Redesigning a minibinder against cysteine dioxygenase

The starting design is a 64-residue minibinder that lays two helices across loops and strands of its target, cysteine dioxygenase from Phycisphaerae. All structures and outcomes here are computed predictions, not measurements.

Target sequence: MVEEHLDLDGLRAELNRYPDGTPMDVLNGLLQRVQVSCEDVASSISFGDEEYERNPICSGPGWELVCICWRPGQTSPVHDHRGSGCGILVLRGTLTETVFETTSDGPMAKTGSRDLHQGEICASHDDDIHRIENAGEENLVTLHVYTPPLRDVRLFDAATGAVRPLTYDHVTGRPIYSVTG

Starting design: SREEELKRLKEEAQRLNDMMEKVKAEIQKTEEGSEEDIKLRKIYKELRDAYDKVDKKIMEMLFN

Here is the predicted structure of the unmutated complex.
């Protein structure tokens, strides 16, 4: 069916057309058409006490969907999405994004900040460095599309510019650490 | 040593993550809303919370 709006099944069908990853202009256009609510992903909504909660929903060739839940005050580290484009749709609450750039002196520079409200979207290239946070008083629920699926990120210490690579487990949404040392 | 402590923390995080994967697989075999589903989801949350505490320590050591 040729519709201007996409439910989750429609979004997955469109993403499947790009097994090597969805071009960012296409991803942005798709997200503008998505009509998905918290009810549509209710089984994947879970909040953590210590940190924001990454809740994988499903994946396919060239993409993965993750529901991320943030209590008031919870924040991501400063990070990029090495090798993957990232699209974000706010399902509930208000998302605050801060954008960073590296410098030659160590400390990173903030280069932008914005709020996204329910129904709003943003898209980030793989080398964009940002921090996502719930600076509001209500719970934040966001839908993330990674294309290709998120494998590696770089975490940044904004005060020093120190960088640490990290790989995520697609089942748990948690970092994978080497057991061999 | 610092290297030995970091290795210990990473091994613990991986152990907890492996347990989380196993519990999640059992949840998927269980009828949603059943007594066993509720029990398994509670176990998963406890493992997740424990993992997150260990991961926080790892991150502090990596950037401090």
């Amino acid at each position: 069916m040729v519709e201007e709006h996409l439910d989750l099944d429609g979004l997955r069908a469109e993403l499947n057309r790009y097994p090597d990853g969805t071009p960012m202009d296409v991803l942005n256009g798709l997200l503008q058409r998505v009509q998905v609510s918290c009810e549509d992903v209710a089984s994947s909504i879970s909040f953590g006490d210590e940190e924001y909660e990454r809740n994988p929903i499903c994946s396919g060739p060239g993409w993965e969907l993750v529901c991320i839940c943030w209590r008031p005050g919870q924040t991501s580290p400063v990070h990029d999405h090495r090798g993957s484009g990232c699209g974000i749709l706010v399902l509930r609450g208000t998302l605050t994004e801060t954008v960073f750039e590296t410098t030659s002196d160590g400390p990173m520079a903030k280069t932008g900040s914005r709020d996204l409200h329910q129904g709003e979207i943003c898209a980030s290239h793989d080398d964009d460095i940002h921090r996502i946070e719930n600076a509001g008083e209500e719970n934040l629920v966001t839908l993330h599309v990674y294309t290709p699926p998120l494998r590696d990120v770089r975490l940044f210490d904004a005060a020093t510019g120190a960088v640490r690579p990290l790989t995520y487990d697609h089942v748990t949404g948690r970092p994978i650490y080497s057991v061999t040392g | 040593s610092r290297e030995e402590e970091l290795k210990r923390l990473k091994e613990e995080a991986q152990r907890l993550n492996d347990m989380m994967e196993k519990v999640k697989a059992e949840i998927q075999k269980t009828e949603e809303g059943s007594e066993e589903d509720i029990k398994l989801r509670k176990i998963y949350k406890e493992l997740r919370d424990a993992y997150d505490k260990v991961d926080k320590k790892i991150m502090e050591m990596l950037f401090n």

The binder's first helix follows the target loop from Asp169 to Tyr177, and both helices gather around that tyrosine. On the second helix, Arg48 and Asp52 form salt bridges with target Glu53 and Arg174, respectively, while Met59, Leu62 and Phe63 rest on the target strands carrying Leu155 and Arg164.

1. Which better describes the R48V variant: a stronger binder than the starting design, or a weaker one? Prediction: A stronger binder. Valine still touches target Glu53 but gives up arginine's salt bridge and hydrogen bonds. Binder Lys45 takes over the links to target Glu53 and the Phe47 backbone, and position 48 no longer holds a positive charge beside target Arg174, which may explain the gain. R48V is carried forward.

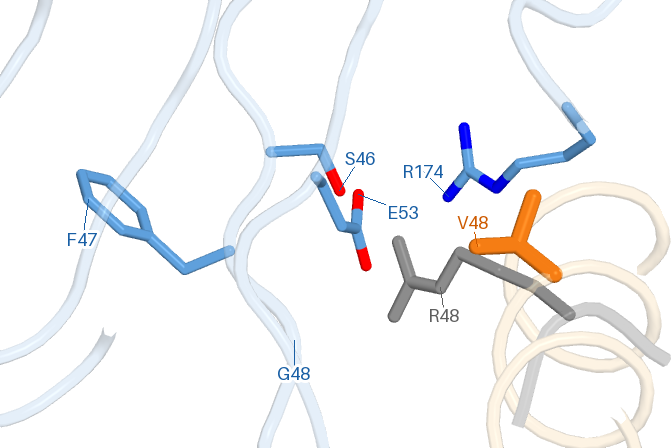
R48V near target Ser46, Phe47, Glu53 and Arg174, with the old side chain gray, the new one orange and target residues blue. These views use one predicted model apiece and draw its polar contacts as dashes; the text goes by what most predictions agree on, which may be fewer bonds.

2. Before K10M+L62M goes on an order sheet, does it hurt binding? Prediction: No, it helps. Met10 lies against target Tyr177 as lysine did, Met62 keeps leucine's contacts with target Arg164, and binder Phe63 now reaches target Ala162. Flexible, nonpolar methionine may fit these surfaces better, though neither replacement is tested alone. Both are kept.

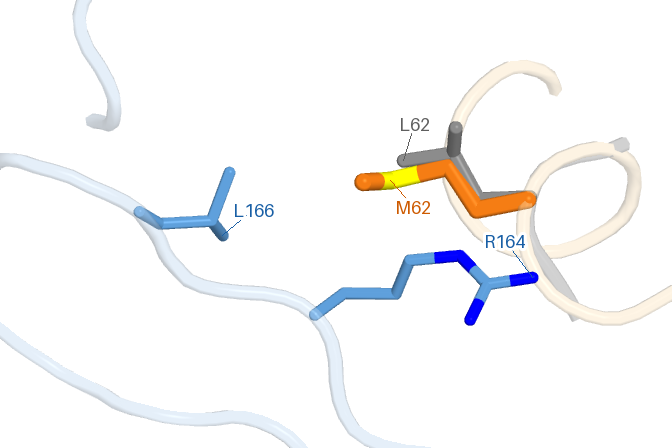
L62M beside target Arg164 and Leu166.

3. Does E21R+D52G+D55H bring about stronger binding than the best design so far? Prediction: No, binding weakens. Arg21 turns a repulsion with target Asp169 into a salt bridge, and His55 retains a hydrogen bond to target Tyr177. However, Gly52 loses the bridge to target Arg174. That loss, along with glycine's tendency to loosen helices, may outweigh the new pairing.

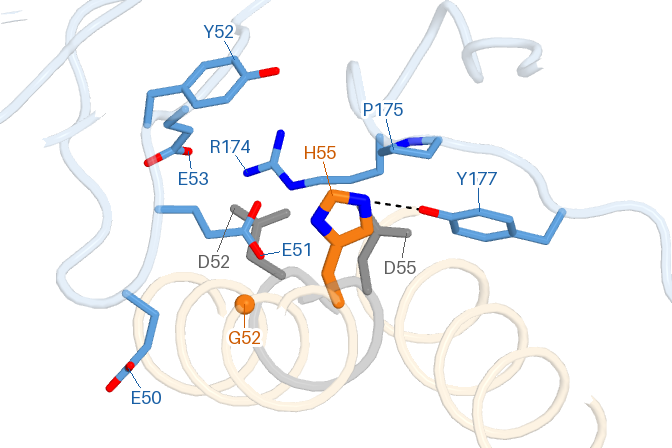
D55H and D52G near target Glu51, Arg174 and Tyr177.

4. Does A13W+V48R+D52Q reduce affinity for the target? Prediction: Yes, sharply. Arg48 recovers its original hydrogen bonds, but neutral Gln52 cannot form the salt bridge to target Arg174. Trp13 spreads over target Pro175 through Tyr177, while binder Gln14 and Asn17 lose their earlier hydrogen bonds to that loop, suggesting that the large ring displaces the first helix.

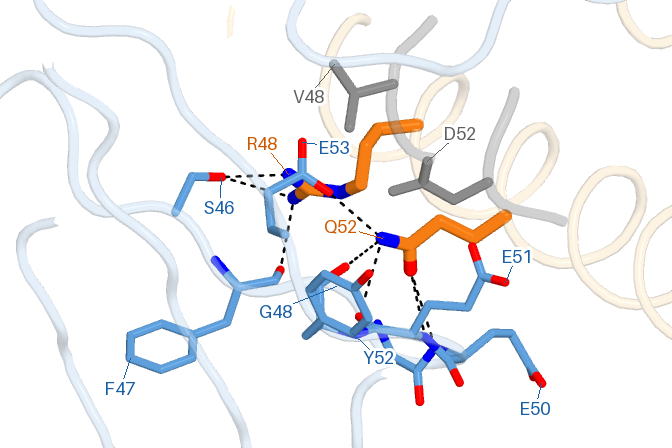
D52Q and V48R along target Ser46 through Glu53.

5. Say we build M62K+F63E into the binder: gain, loss, or no real change in binding? Prediction: A large loss. The variant has no reliable placement on the target, so its contacts cannot be read. Binder Phe63 previously covered target Leu155, Phe156 and Asp157. Glutamate would remove that aromatic cover and bring a negative charge toward the aspartate.

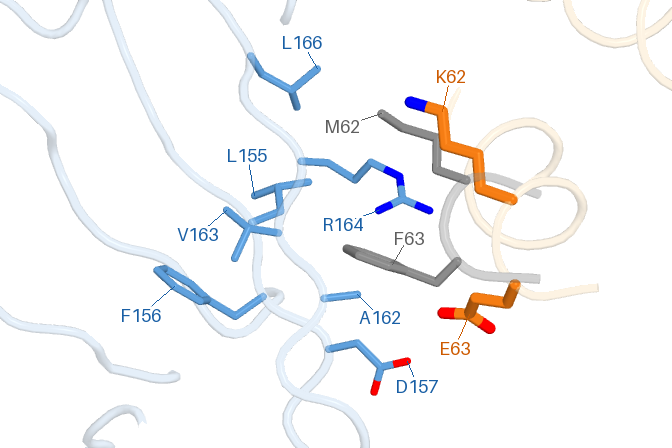
F63E and M62K laid onto the earlier design's pose, near target Leu155, Asp157 and Arg164.

6. Is the D55E+F63Y variant a stronger or weaker binder than the best design so far? Prediction: A much weaker one. Glu55 preserves the hydrogen bond to target Tyr177, although binder Ala13 loses contact with that residue. Tyr63 only grazes the target patch that phenylalanine occupied, so perhaps its added hydroxyl is poorly accommodated. Either replacement could contribute.

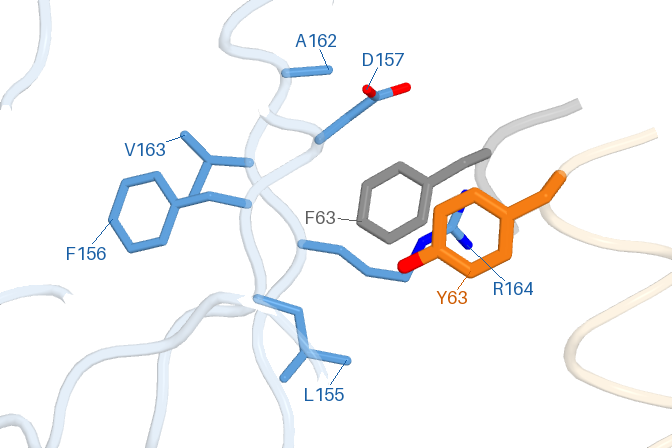
F63Y beside target Leu155, Asp157 and Arg164.

7. Would ordering the binder with E11F+A13M+N17R mean worse binding? Prediction: Yes, binding suffers badly. Phe11 loses glutamate's contact with target Val179, and Arg17 trades hydrogen bonds to target Asp169 and Thr172 for a salt bridge with the aspartate. Met13 still meets target Tyr177, but binder Gln14 no longer bonds to its backbone. Larger side chains may crowd this loop.

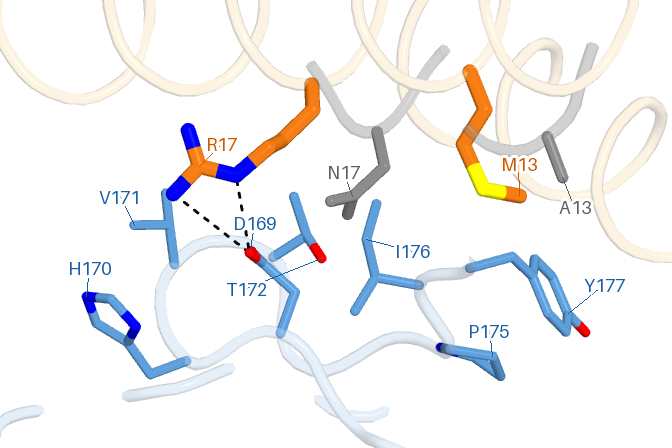
N17R and A13M near target Asp169, Thr172 and Tyr177.

8. Does A13F+Q14F+K45Y strengthen binding over the best design so far? Prediction: No, binding weakens greatly. No dependable bound arrangement emerges. The rings replace a compact alanine against target Tyr177, a glutamine bonded to that tyrosine's backbone and a lysine paired with target Glu53, so crowding and lost polar contacts are both plausible causes.

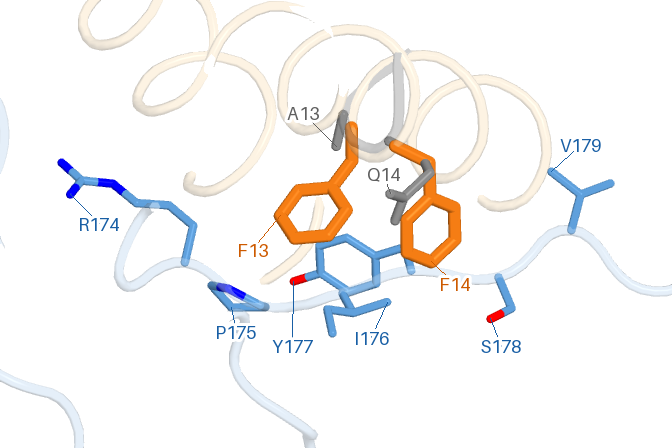
A13F and Q14F laid onto the earlier design's pose, along target Arg174 through Val179.

9. Does E11D+V48L+I58E lower the binder's affinity? Prediction: Yes, by a wide margin. Where this variant sits is uncertain. Binder Ile58 previously gave target Tyr177 a nonpolar surface to lean on, and charged glutamate is probably a poor substitute, although the other replacements cannot be ruled out.

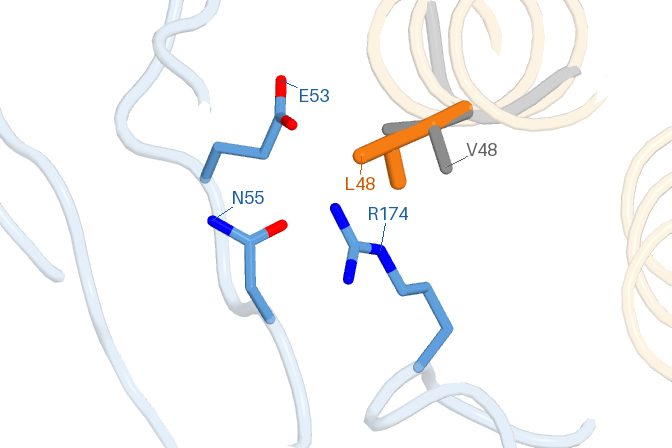
V48L laid onto the earlier design's pose, near target Glu53, Asn55 and Arg174.

10. Suppose we introduce Q14K+D49T+D52E: gain, loss, or no real change? Prediction: No real change. Lys14 drops the hydrogen bond to target Tyr177, Thr49 removes a negative charge near target Glu53, and Glu52 preserves the salt bridge to target Arg174. These effects may be small or may cancel. The replacements are not kept.

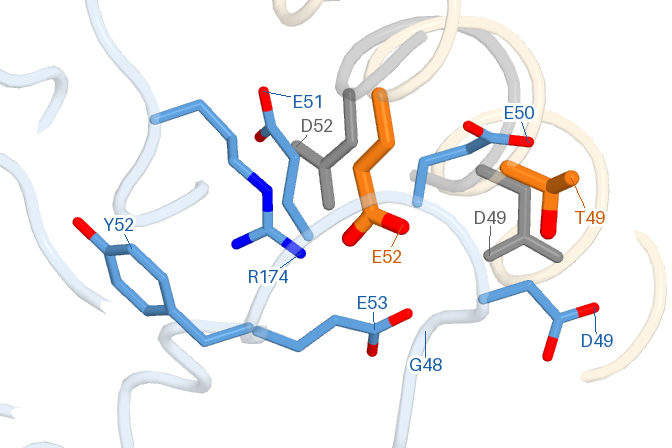
D52E and D49T near target Glu51, Glu53 and Arg174.

11. Which describes K45Y+Y51F against the best design so far: stronger or weaker? Prediction: Weaker. Tyr45 rests on target Ser46 and Asn55 but lacks lysine's hydrogen bonds and its bridge to target Glu53. Phe51 stays against target Arg174 and Pro175, without a hydroxyl to bond to the proline's backbone. Losing these polar links probably accounts for the decline.

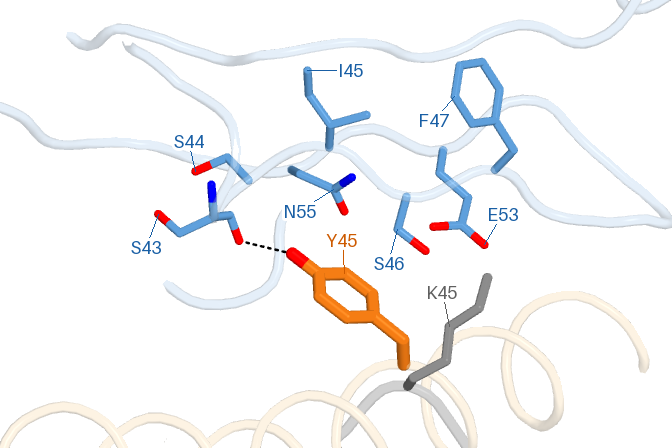
K45Y beside target Ser46, Phe47, Glu53 and Asn55.

12. Before we order D49N, does it harm binding? Prediction: No, it is essentially neutral. Asparagine removes the like charge near target Glu53 and only brushes that residue, suggesting that the repulsion costs little. The best design so far retains Asp49.

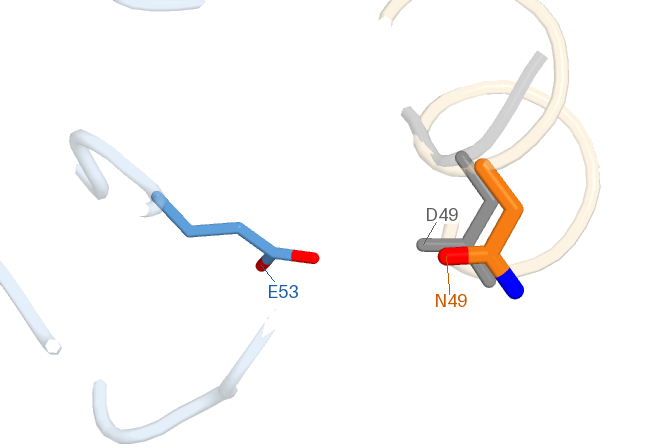
D49N beside target Glu53.

13. Does M20Q+Y44W+F63E yield tighter binding than the best design so far? Prediction: No, far weaker binding. The binder cannot be placed with confidence. Its Met20 previously lay against target Thr172, while its Tyr44 hardly reached the target. F63E, shared with variant 5, is a likely contributor, though it is not isolated.

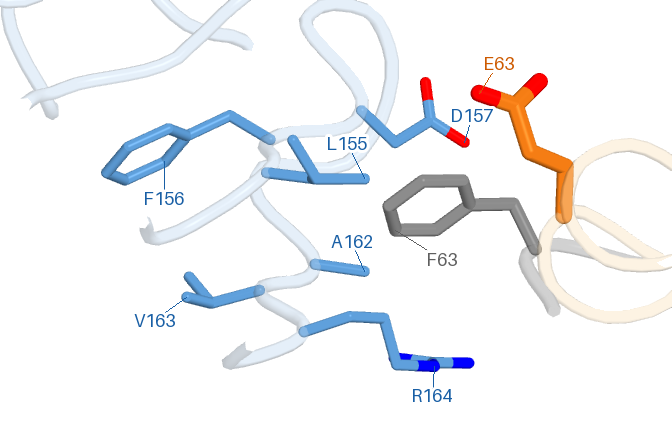
F63E laid onto the earlier design's pose, near target Leu155, Asp157 and Arg164.

14. Does E21R+V48Q+Y51F reduce affinity for the target? Prediction: No, it raises it. Arg21 replaces repulsion from target Asp169 with a salt bridge, Gln48 hydrogen-bonds to target Asn55, and Phe51 keeps a ring against target Arg174 and Pro175. The credit cannot be divided, but the result suggests that variants 3 and 11 suffer mainly from replacements other than E21R and Y51F. All three are carried forward.

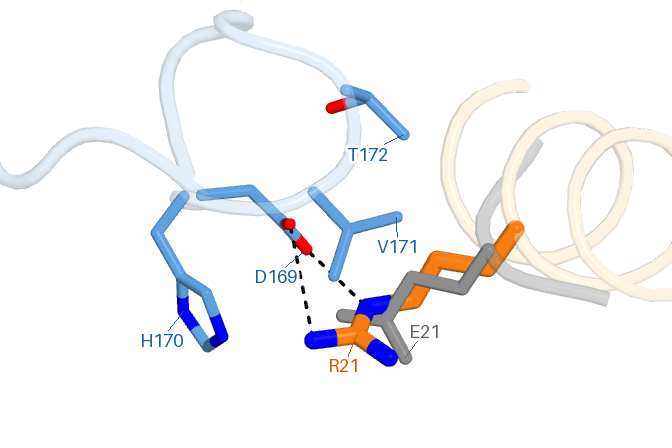
E21R near target Asp169, Val171 and Thr172.

15. Say we engineer in E11D+D55N: gain, loss, or no real change in binding? Prediction: No real change. The shorter Asp11 scarcely reaches target Val179. Asn55 sheds a like charge near target Glu51 and keeps the hydrogen bond to target Tyr177, so the charge at binder position 55 seems dispensable. Neither replacement is kept.

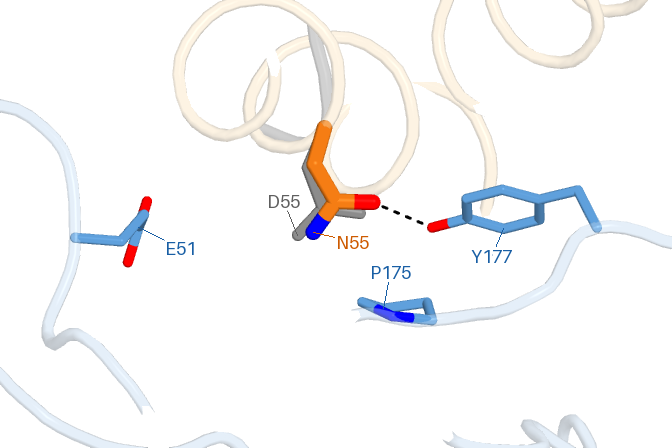
D55N beside target Glu51, Pro175 and Tyr177.

The best design overall is variant 14, which carries K10M+E21R+R48Q+Y51F+L62M relative to the start. It is predicted to bind far better than the starting design, with a confidently modelled interface.

Final design: SREEELKRLMEEAQRLNDMMRKVKAEIQKTEEGSEEDIKLRKIYKELQDAFDKVDKKIMEMMFN

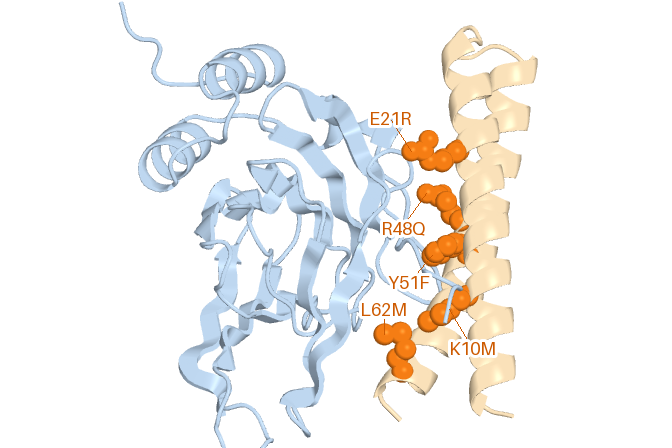
The whole final complex, with the target pale blue, the binder pale orange and side chains that differ from the start as orange spheres.

For this target, the predictions favor close packing supported by well-placed polar groups, although most of the evidence comes from combined replacements. Target Tyr177 is best surrounded by nonpolar binder residues (Met10, a small Ala13 and Ile58), with aspartate or asparagine at 55 supplying a hydrogen bond. Binder Phe63 and Met62 suit the target's Leu155 and Arg164 patch, and an aromatic ring at 51 suits target Pro175.

The favored polar pairs, binder first, are Asn17 with Asp169 and Thr172, Arg21 with Asp169, Lys45 with Glu53, and an acid at 52 with Arg174. Binder position 48 fares best with uncharged valine or glutamine. The predictions argue against arginine there and, more tentatively, against bulk at 13, tyrosine at 45, losing the acid at 52, glutamate at 58, and glutamate or tyrosine at 63.